Side-chain changes in a minibinder for a bacterial CPCC domain protein

The most distinctive residue of this site is a loop tyrosine that both packs against and hydrogen bonds to two oppositely charged binder side chains. It belongs to a bacterial cysteine-rich CPCC domain-containing protein, the target of a 66-residue minibinder. All structures and binding outcomes here come from a model, and none has been measured.

Target sequence: MFEEYVEVATNRSVHTPEGSGPHACPCCGYLTLDSRGWYQICPVCFWEDDGQDDHDADDIRRGGPNYGLSLTQARLNFQQIGAYRERAVPHVRPPRREEFPTETNPRPPTRDPD

Starting binder: SVEYYVSFAERLLKENIPPPLRKYLKDFLARYEEIRSAPELDDEEDEEFVETFKRKVTEIVRRLNQ

Folding the sequences together gives this model.
């Protein structure tokens, strides 16, 4: 029933302790998650974090919480329309100032407003 | 039905529940609002929404009891 999903989520997922955040959402990159792999929904892009990340971004996790989207497709959607998929667009909000990536993300250039 | 579990989540949020469960229930309600606004969901997706809710709650509670 959900055995394939549970096996993938258990064995191939980023998982951090509760309250270990903030962590970057793997879809939009903003620091909106207070732990990874706890099924939190990013308020900026509406991706639900079951621990999928770069290592399996192209996979569609059947039975997962993102309704047939791979992380790669959700990332493209966010870049194009501002949410992980079209129906989420009226539900997202802009990132807050504290949610912007910091020095933990490679951001060239990081000096002054280039 | 989906509405039954939405009401259940709303009632649980009024209780003193552990923070990770509280966060999940709020996010469940936010996902419900997204899904409800879209006419493309079919009956099978509604049932998956409910079934995955039950499994996620169970998994969260299990992690908290470790």
């Amino acid at each position: 029933m959900f055995e394939e999903y549970v096996e993938v989520a258990t064995n191939r997922s980023v998982h951090t302790p509760e309250g270990s955040g903030p962590h970057a959402c793997p879809c939009c990159g903003y620091l909106t998650l207070d732990s990874r792999g706890w099924y939190q929904i990013c308020p900026v892009c509406f991706w639900e974090d079951d621990g999928q990340d770069d290592h399996d971004a192209d996979d569609i996790r059947r039975g997962g919480p993102n309704y047939g989207l791979s992380l790669t497709q959700a990332r493209l959607n966010f870049q194009q329309i501002g949410a992980y998929r079209e129906r989420a667009v009226p539900h997202v909000r802009p990132p807050r100032r504290e949610e912007f990536p910091t020095e933990t993300n490679p951001r060239p250039p990081t000096r002054d407003p280039d | 039905s989906v509405e039954y579990y939405v009401s259940f989540a709303e009632r649980l949020l009024k209780e003193n529940i552990p923070p990770p469960l509280r966060k999940y229930l709020k996010d469940f309600l936010a996902r419900y609002e997204e899904i409800r606004s879209a006419p493309e969901l079919d009956d099978e997706e509604d049932e998956e929404f409910v079934e995955t809710f039950k499994r996620k709650v169970t998994e969260i509670v299990r992690r908290l009891n470790q």

That tyrosine is target Tyr84, and its partners are Arg31 and Glu34 on binder helix 2. Binder helix 3 lies against target Phe2, Trp38 and Tyr39. Every mutation is in the binder, and each round is built on and compared with the baseline, the best design so far. Mutations carry forward only where stated.

Round 1 is Arg31Lys, and predicted affinity falls sharply. The arginine packs against target Ile41 and Tyr84, hydrogen bonds to Tyr84 and the Phe46 backbone, and forms a salt bridge with target Glu48. With lysine, the model cannot place the binder reliably. Positive charge alone seems insufficient, probably because one amine cannot reach as many partners as arginine's broad guanidinium group.

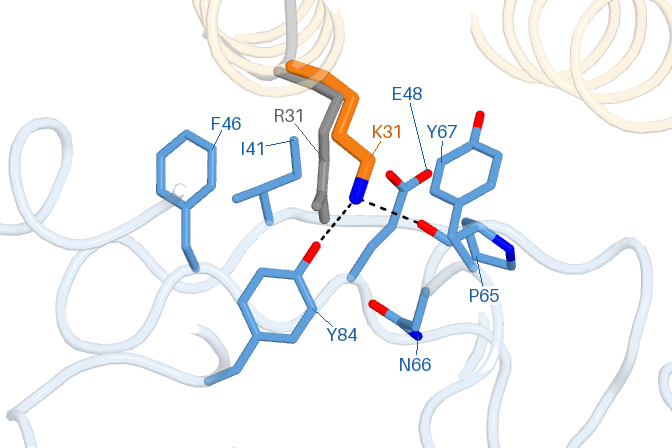
Arg31Lys near target Phe46, Glu48 and Tyr84, with the old side chain gray, the new one orange and target residues blue. Here and below, any dashes link polar atoms that lie close in one sampled model; the discussion ignores those that don't recur across predictions.

Round 2, Arg31Leu/Glu34Phe/Leu41Tyr, comes out far behind in the prediction. Besides removing the arginine, it takes away Glu34's salt bridge to target Arg87 and hydrogen bond to target Tyr84. Binder Leu41, in a loop, only grazes the target. No dependable complex emerges, plausibly because two polar anchors become hydrophobic.

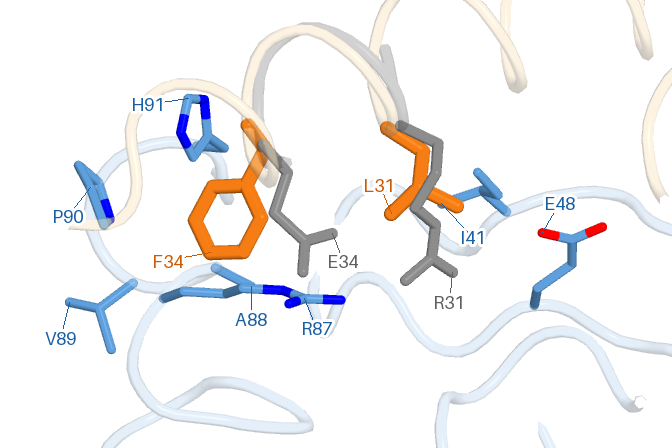
Arg31Leu and Glu34Phe, overlaid on the earlier pose, near target Ile41, Glu48, Arg87 and His91.

In round 3, Pro20Lys/Asp27Tyr/Ser37Glu is predicted to bind more weakly. All three sit on helix 2. Lys20 gains a salt bridge to target Glu18 but loses proline's contact with target Trp38, while Glu37 keeps serine's hydrogen bond to target His91. Tyr27 still rests on target Gln40 and Ile41 but lacks aspartate's bond to the Ile41 backbone. Elsewhere, binder Lys23 trades target Gln40 for a salt bridge with target Asp34, and binder Tyr24 and Ile60 lose their packing. The losses apparently outweigh the new charge pairs.

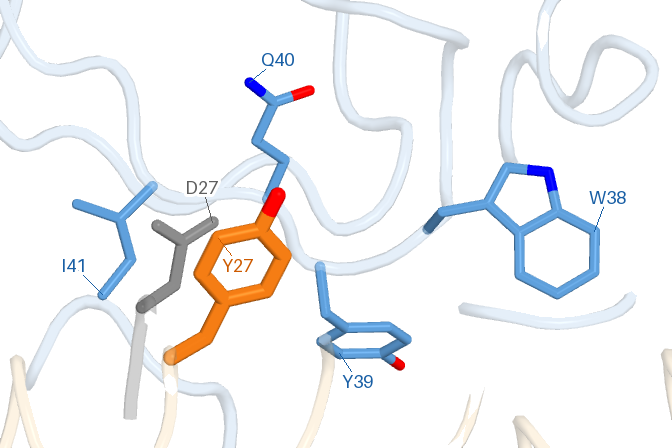
Asp27Tyr beside target Trp38, Tyr39, Gln40 and Ile41.

Round 4 makes Asp27Leu alone, and computed binding goes down steeply. The binder's position becomes uncertain. Leucine resembles aspartate in shape but cannot accept a hydrogen bond from the target Ile41 backbone, which suggests that this spot needs more than filling.

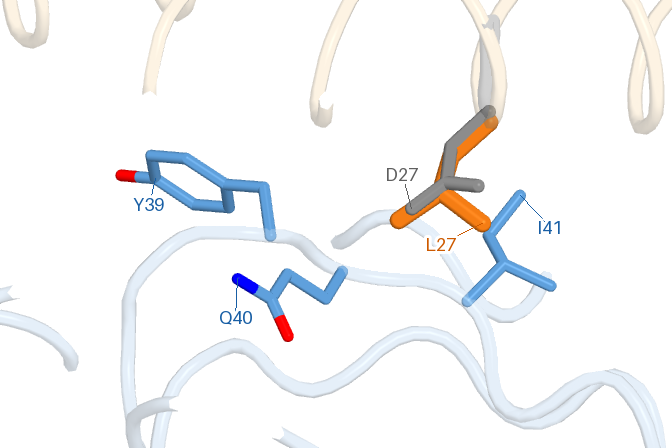
Asp27Leu, overlaid on the earlier pose, with target Tyr39, Gln40 and Ile41.

Round 5 is Glu48Gln, and predicted affinity rises. The binder's Glu48, on helix 3, has no steady partner, whereas glutamine hydrogen bonds to the backbone of target Gly64 and packs against target Tyr67. An amide can donate a hydrogen bond, and a neutral group probably costs less to bring against this loop than a carboxylate. Gln48 joins the baseline.

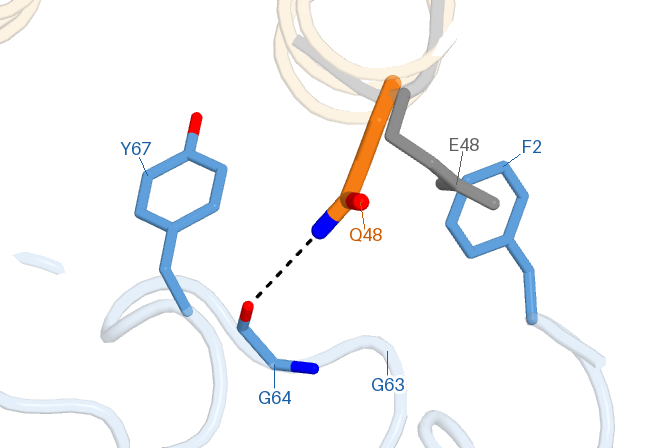
Binder mutation Glu48Gln near target Phe2, Gly63, Gly64 and Tyr67.

Round 6, Arg31Trp, is far inferior by the score. In this baseline the arginine also hydrogen bonds to target Asn66 and the Pro65 backbone. Tryptophan yields no trustworthy arrangement, and its rigid, neutral ring presumably cannot serve so many polar partners.

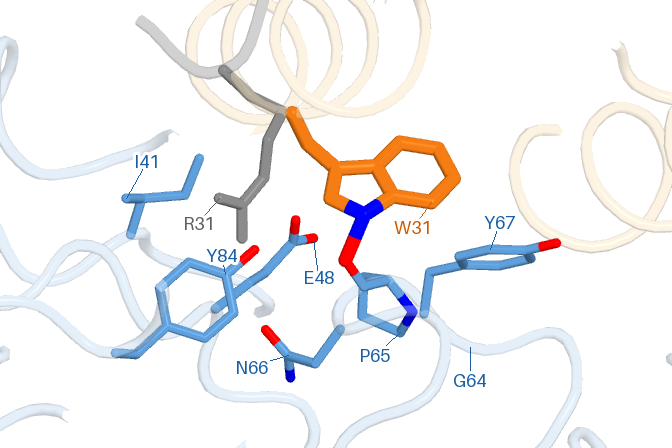
Arg31Trp among target Glu48, Pro65, Asn66 and Tyr84.

With Arg63Met in round 7, computed binding goes down. Near the end of helix 3, methionine keeps arginine's packing against target Trp38 but loses its hydrogen bond to the target Gly37 backbone. Binder Tyr24 and Ile60 also lose touch with target Tyr39 and Trp38, respectively, so the polar tip may help seat this end of the binder.

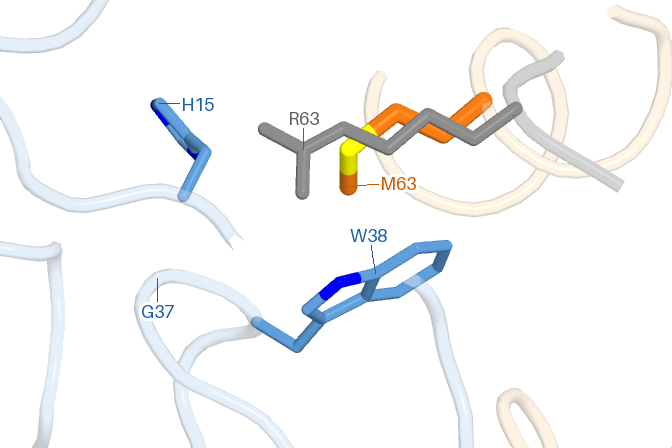
Arg63Met beside target His15, Gly37 and Trp38.

Round 8, Glu33Thr/Glu34Phe/Gln48Leu, is predicted to bind much more weakly. Glu33 only brushes target His91, but Glu34 nestles among target Phe46, Tyr84, Arg87, Ala88 and His91, and Gln48 bonds to target Gly64. The model settles on no clear complex. Losing the Glu34 carboxylate is a likely cause, though this round does not isolate it.

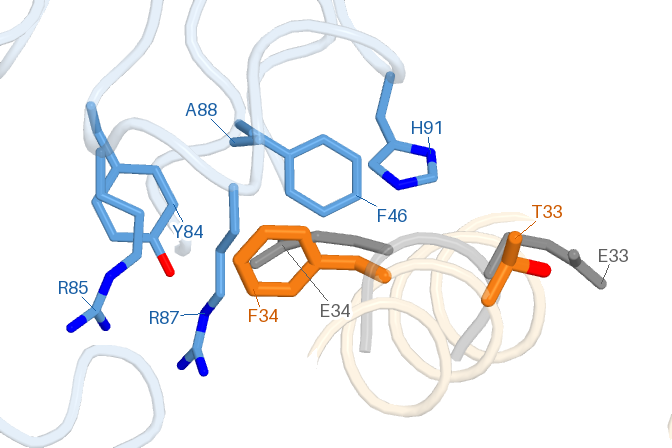
Glu34Phe and Glu33Thr near target Phe46, Tyr84, Arg87 and His91.

Round 9 combines Lys23Trp/Gln48Tyr/Arg63Tyr, and predicted affinity drops a long way. Three flexible polar side chains, which meet target Gln40, Gly64 and Gly37 respectively, become bulky aromatics. Crowding or lost backbone hydrogen bonds could be responsible, but there is no reliable structure to check.

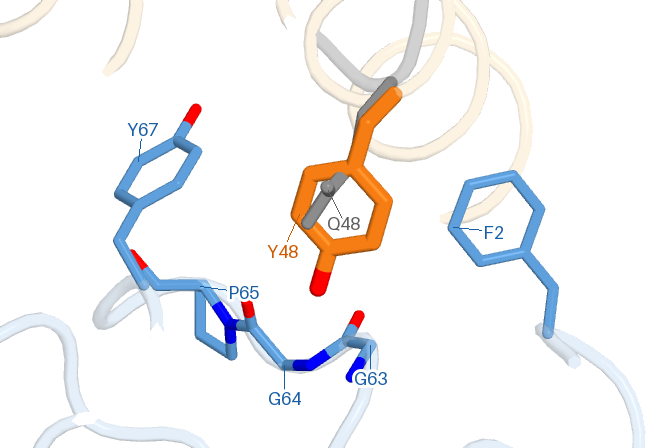
Gln48Tyr, overlaid on the earlier pose, near target Phe2, Gly64 and Tyr67.

Round 10, Thr58Ile, leaves computed binding about level. Neither side chain at this helix 3 position makes lasting contact with the target, which fits the lack of effect. The baseline keeps threonine.

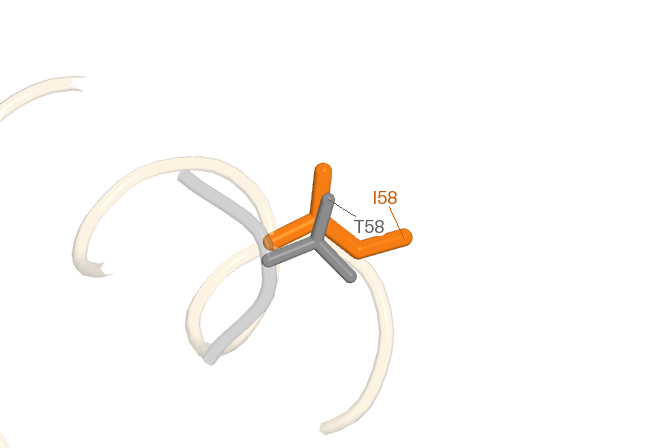
Thr58Ile, with no target residue close enough to draw.

In round 11, Asp27Trp/Glu33Gln/Leu64Arg comes out far behind in the prediction. Glu33 and Leu64 only skim target His91 and Glu18, so suspicion falls on replacing Asp27 and its backbone hydrogen bond. With three changes and no convincing placement, that remains an inference.

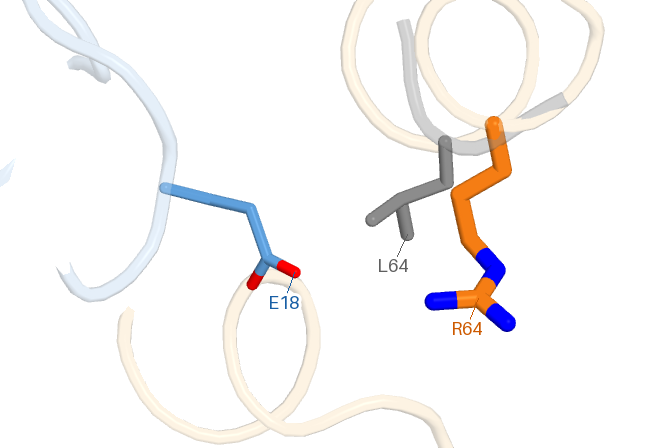
Leu64Arg, overlaid on the earlier pose, beside target Glu18.

Round 12, Pro20Arg/Ala30Gln/Arg63Glu, is greatly inferior by the score. Compact residues beside target Trp38 and Phe46 become long polar ones, and the arginine that bonds to target Gly37 becomes an acid. The binding geometry is left unresolved, and any of the three could contribute.

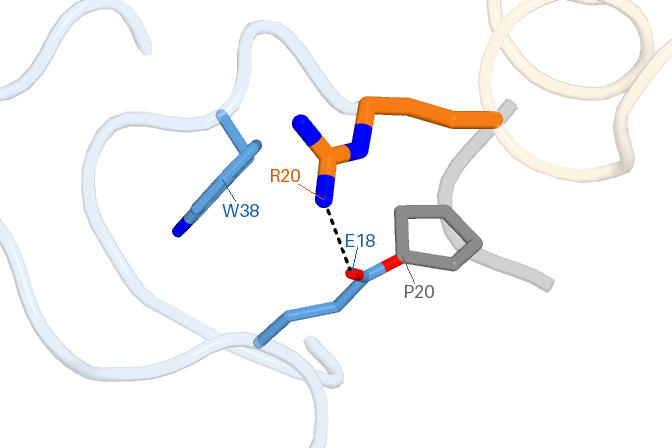
Pro20Arg next to target Glu18 and Trp38.

Round 13 combines Phe49Leu/Thr52Val/Val57Phe, and predicted affinity rises sharply. All lie on helix 3. Thr52 touches target Phe2, whereas Val52 packs against target Tyr67, and exchanging a hydroxyl for a methyl may suit that ring. Position 49 only grazes the same tyrosine before and after, and position 57 has no steady target contact. Meanwhile binder Pro20, Tyr24 and Glu45 lose contacts with target Trp38, Tyr39 and Arg87, respectively. The contacts do not explain so large a gain, and no single mutation can be credited. All three enter the baseline.

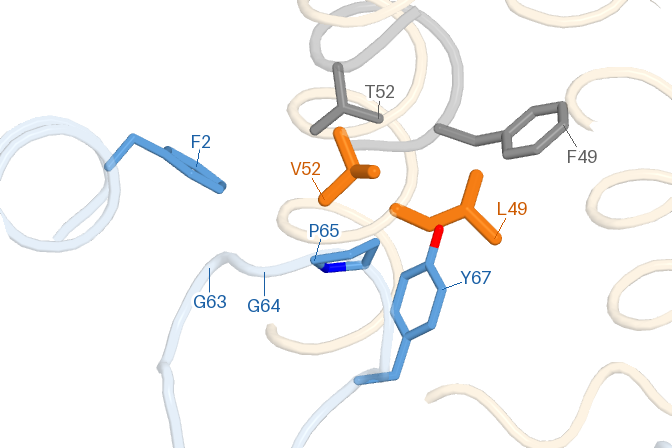
Thr52Val and Phe49Leu near target Phe2, Pro65 and Tyr67.

With Asp27Leu/Arg31Met/Leu49Trp in round 14, computed binding goes far down. The first two mutations remove the groups that bond to the target backbone at Ile41 and Phe46, while the third adds bulk near target Tyr67. No credible complex results, as with Asp27Leu alone earlier.

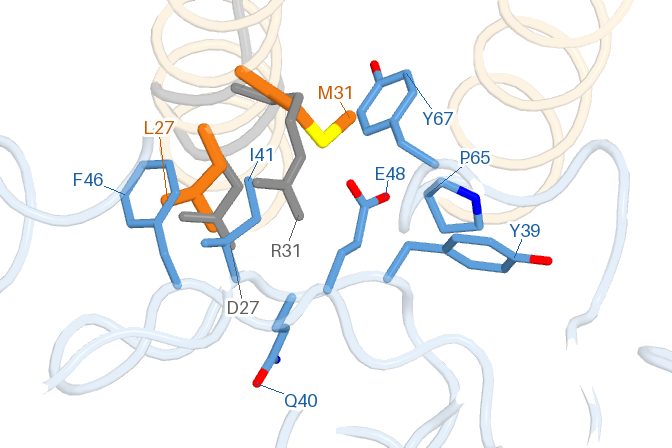
Arg31Met and Asp27Leu with target Gln40, Ile41, Phe46 and Glu48.

Round 15, Asp27Thr, is predicted to bind far more weakly. Threonine is polar, yet the binder again finds no definite seat. Its shorter, branched, neutral side chain probably cannot reproduce aspartate's hydrogen bond to the target Ile41 backbone.

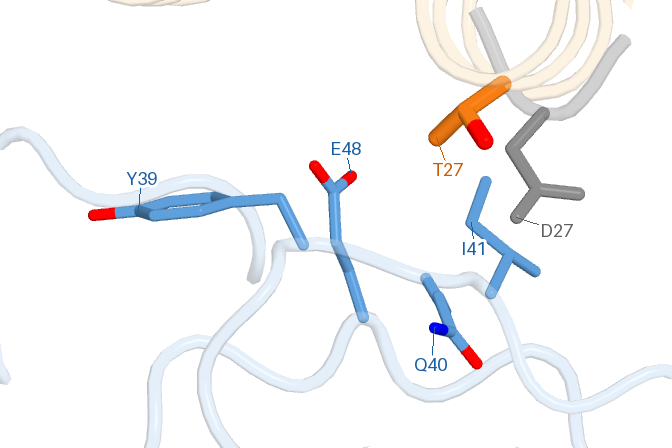
Asp27Thr near target Tyr39, Gln40, Ile41 and Glu48.

Round 16 brings Glu33Tyr/Ser37Val/Arg55Ile, and predicted affinity falls heavily. Ser37 hydrogen bonds to target His91, which Glu33 barely reaches. Arg55 lies against target Phe2 and Tyr5 and bonds to the target Gly63 backbone. Valine and isoleucine side chains cannot make such bonds, which may be why the model loses confidence in the complex.

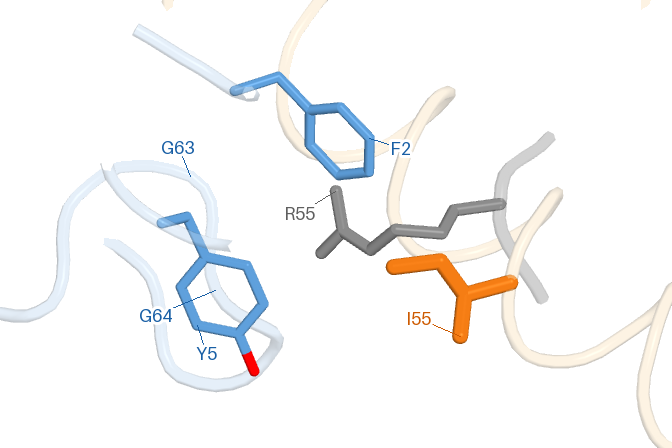
Arg55Ile beside target Phe2, Tyr5, Gly63 and Gly64.

Round 17, Gln48Leu, comes out roughly even in the prediction. In this baseline Gln48 only brushes target Tyr67, while leucine packs against it and target Met1. Binder Glu45 regains its salt bridge with target Arg87 and Val52 meets target Pro65, but binder Ala30 leaves target Phe46. Since leucine does about as well, round 5 may owe more to removing a charge than to adding a hydrogen bond. Gln48 stays.

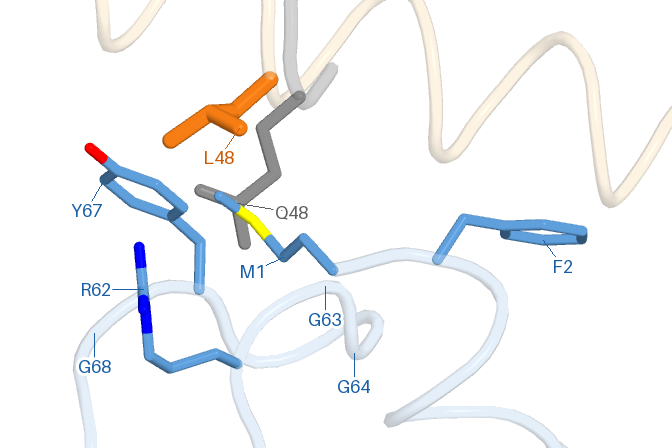
Gln48Leu among target Met1, Phe2, Gly64 and Tyr67.

Round 18, Glu34Asp, is far inferior by the score. The charge is unchanged and the side chain is just one methylene shorter, yet no well-defined complex remains. Glutamate's length appears necessary to reach target Tyr84 and Arg87 together.

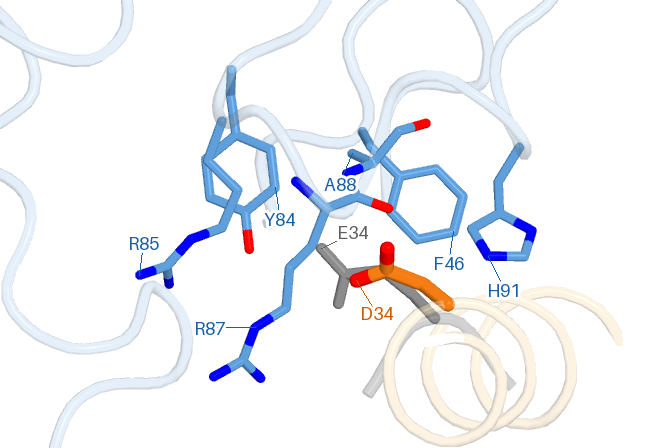
Glu34Asp near target Phe46, Tyr84, Arg87 and His91.

Round 19, Lys56Ala, is predicted to bind more tightly. This helix 3 lysine forms a salt bridge with target Glu48, whereas alanine packs against target Tyr39. Binder Pro20, Tyr24 and Glu45 gain packing with target Trp38, Tyr39 and Tyr67, respectively, while binder Asp27, Ala30 and Val52 lose it with target Gln40, Phe46 and Tyr67. A small side chain may let the helix settle closer, and the salt bridge may be dispensable because binder Arg31 already pairs with that glutamate. Ala56 is kept.

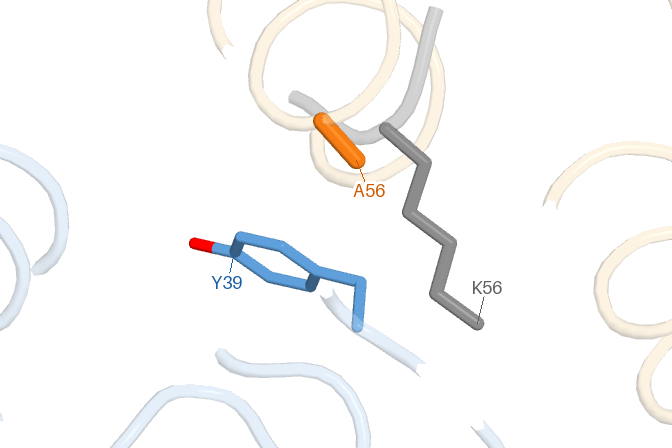
Lys56Ala beside target Tyr39, with the old binder overlaid on the new pose.

The best design of the series carries Glu48Gln/Phe49Leu/Thr52Val/Lys56Ala/Val57Phe. It comes out far ahead of the start in the prediction, with a confidently modelled interface.

Final binder: SVEYYVSFAERLLKENIPPPLRKYLKDFLARYEEIRSAPELDDEEDEQLVEVFKRAFTEIVRRLNQ

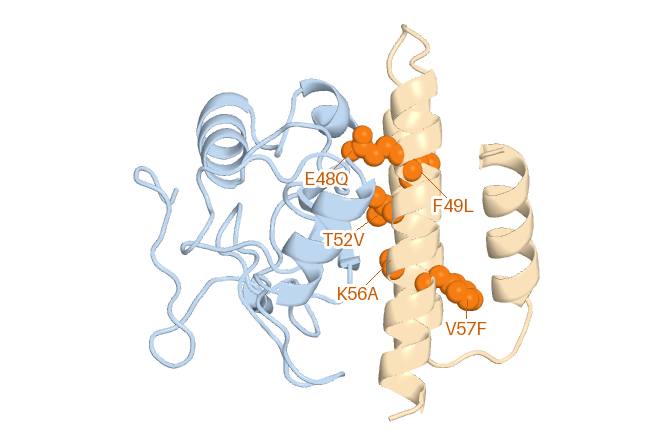
The whole final complex, with the target pale blue, the binder pale orange and side chains that differ from the start as orange spheres.

For this target, the predictions favor three precisely matched charged residues on binder helix 2. Asp27 bonds to the target Ile41 backbone, Arg31 links target Glu48, Asn66, Tyr84 and nearby backbone, and Glu34 reaches target Tyr84 and Arg87. Every variant that alters one of them falls behind, even with lysine for arginine or aspartate for glutamate.

On binder helix 3, the predictions favor arginine over methionine at 63, beside target Gly37 and Trp38, a neutral glutamine or leucine at 48, near target Tyr67, and a small alanine at 56, against target Tyr39. Binder Leu49, Val52 and Phe57 are supported as a set. Keeping binder Ser37 and Arg55 looks prudent, although they change only in combinations. The changes to avoid, by these predictions, are shortening the charged anchors or trading their hydrogen bonds for hydrophobic bulk.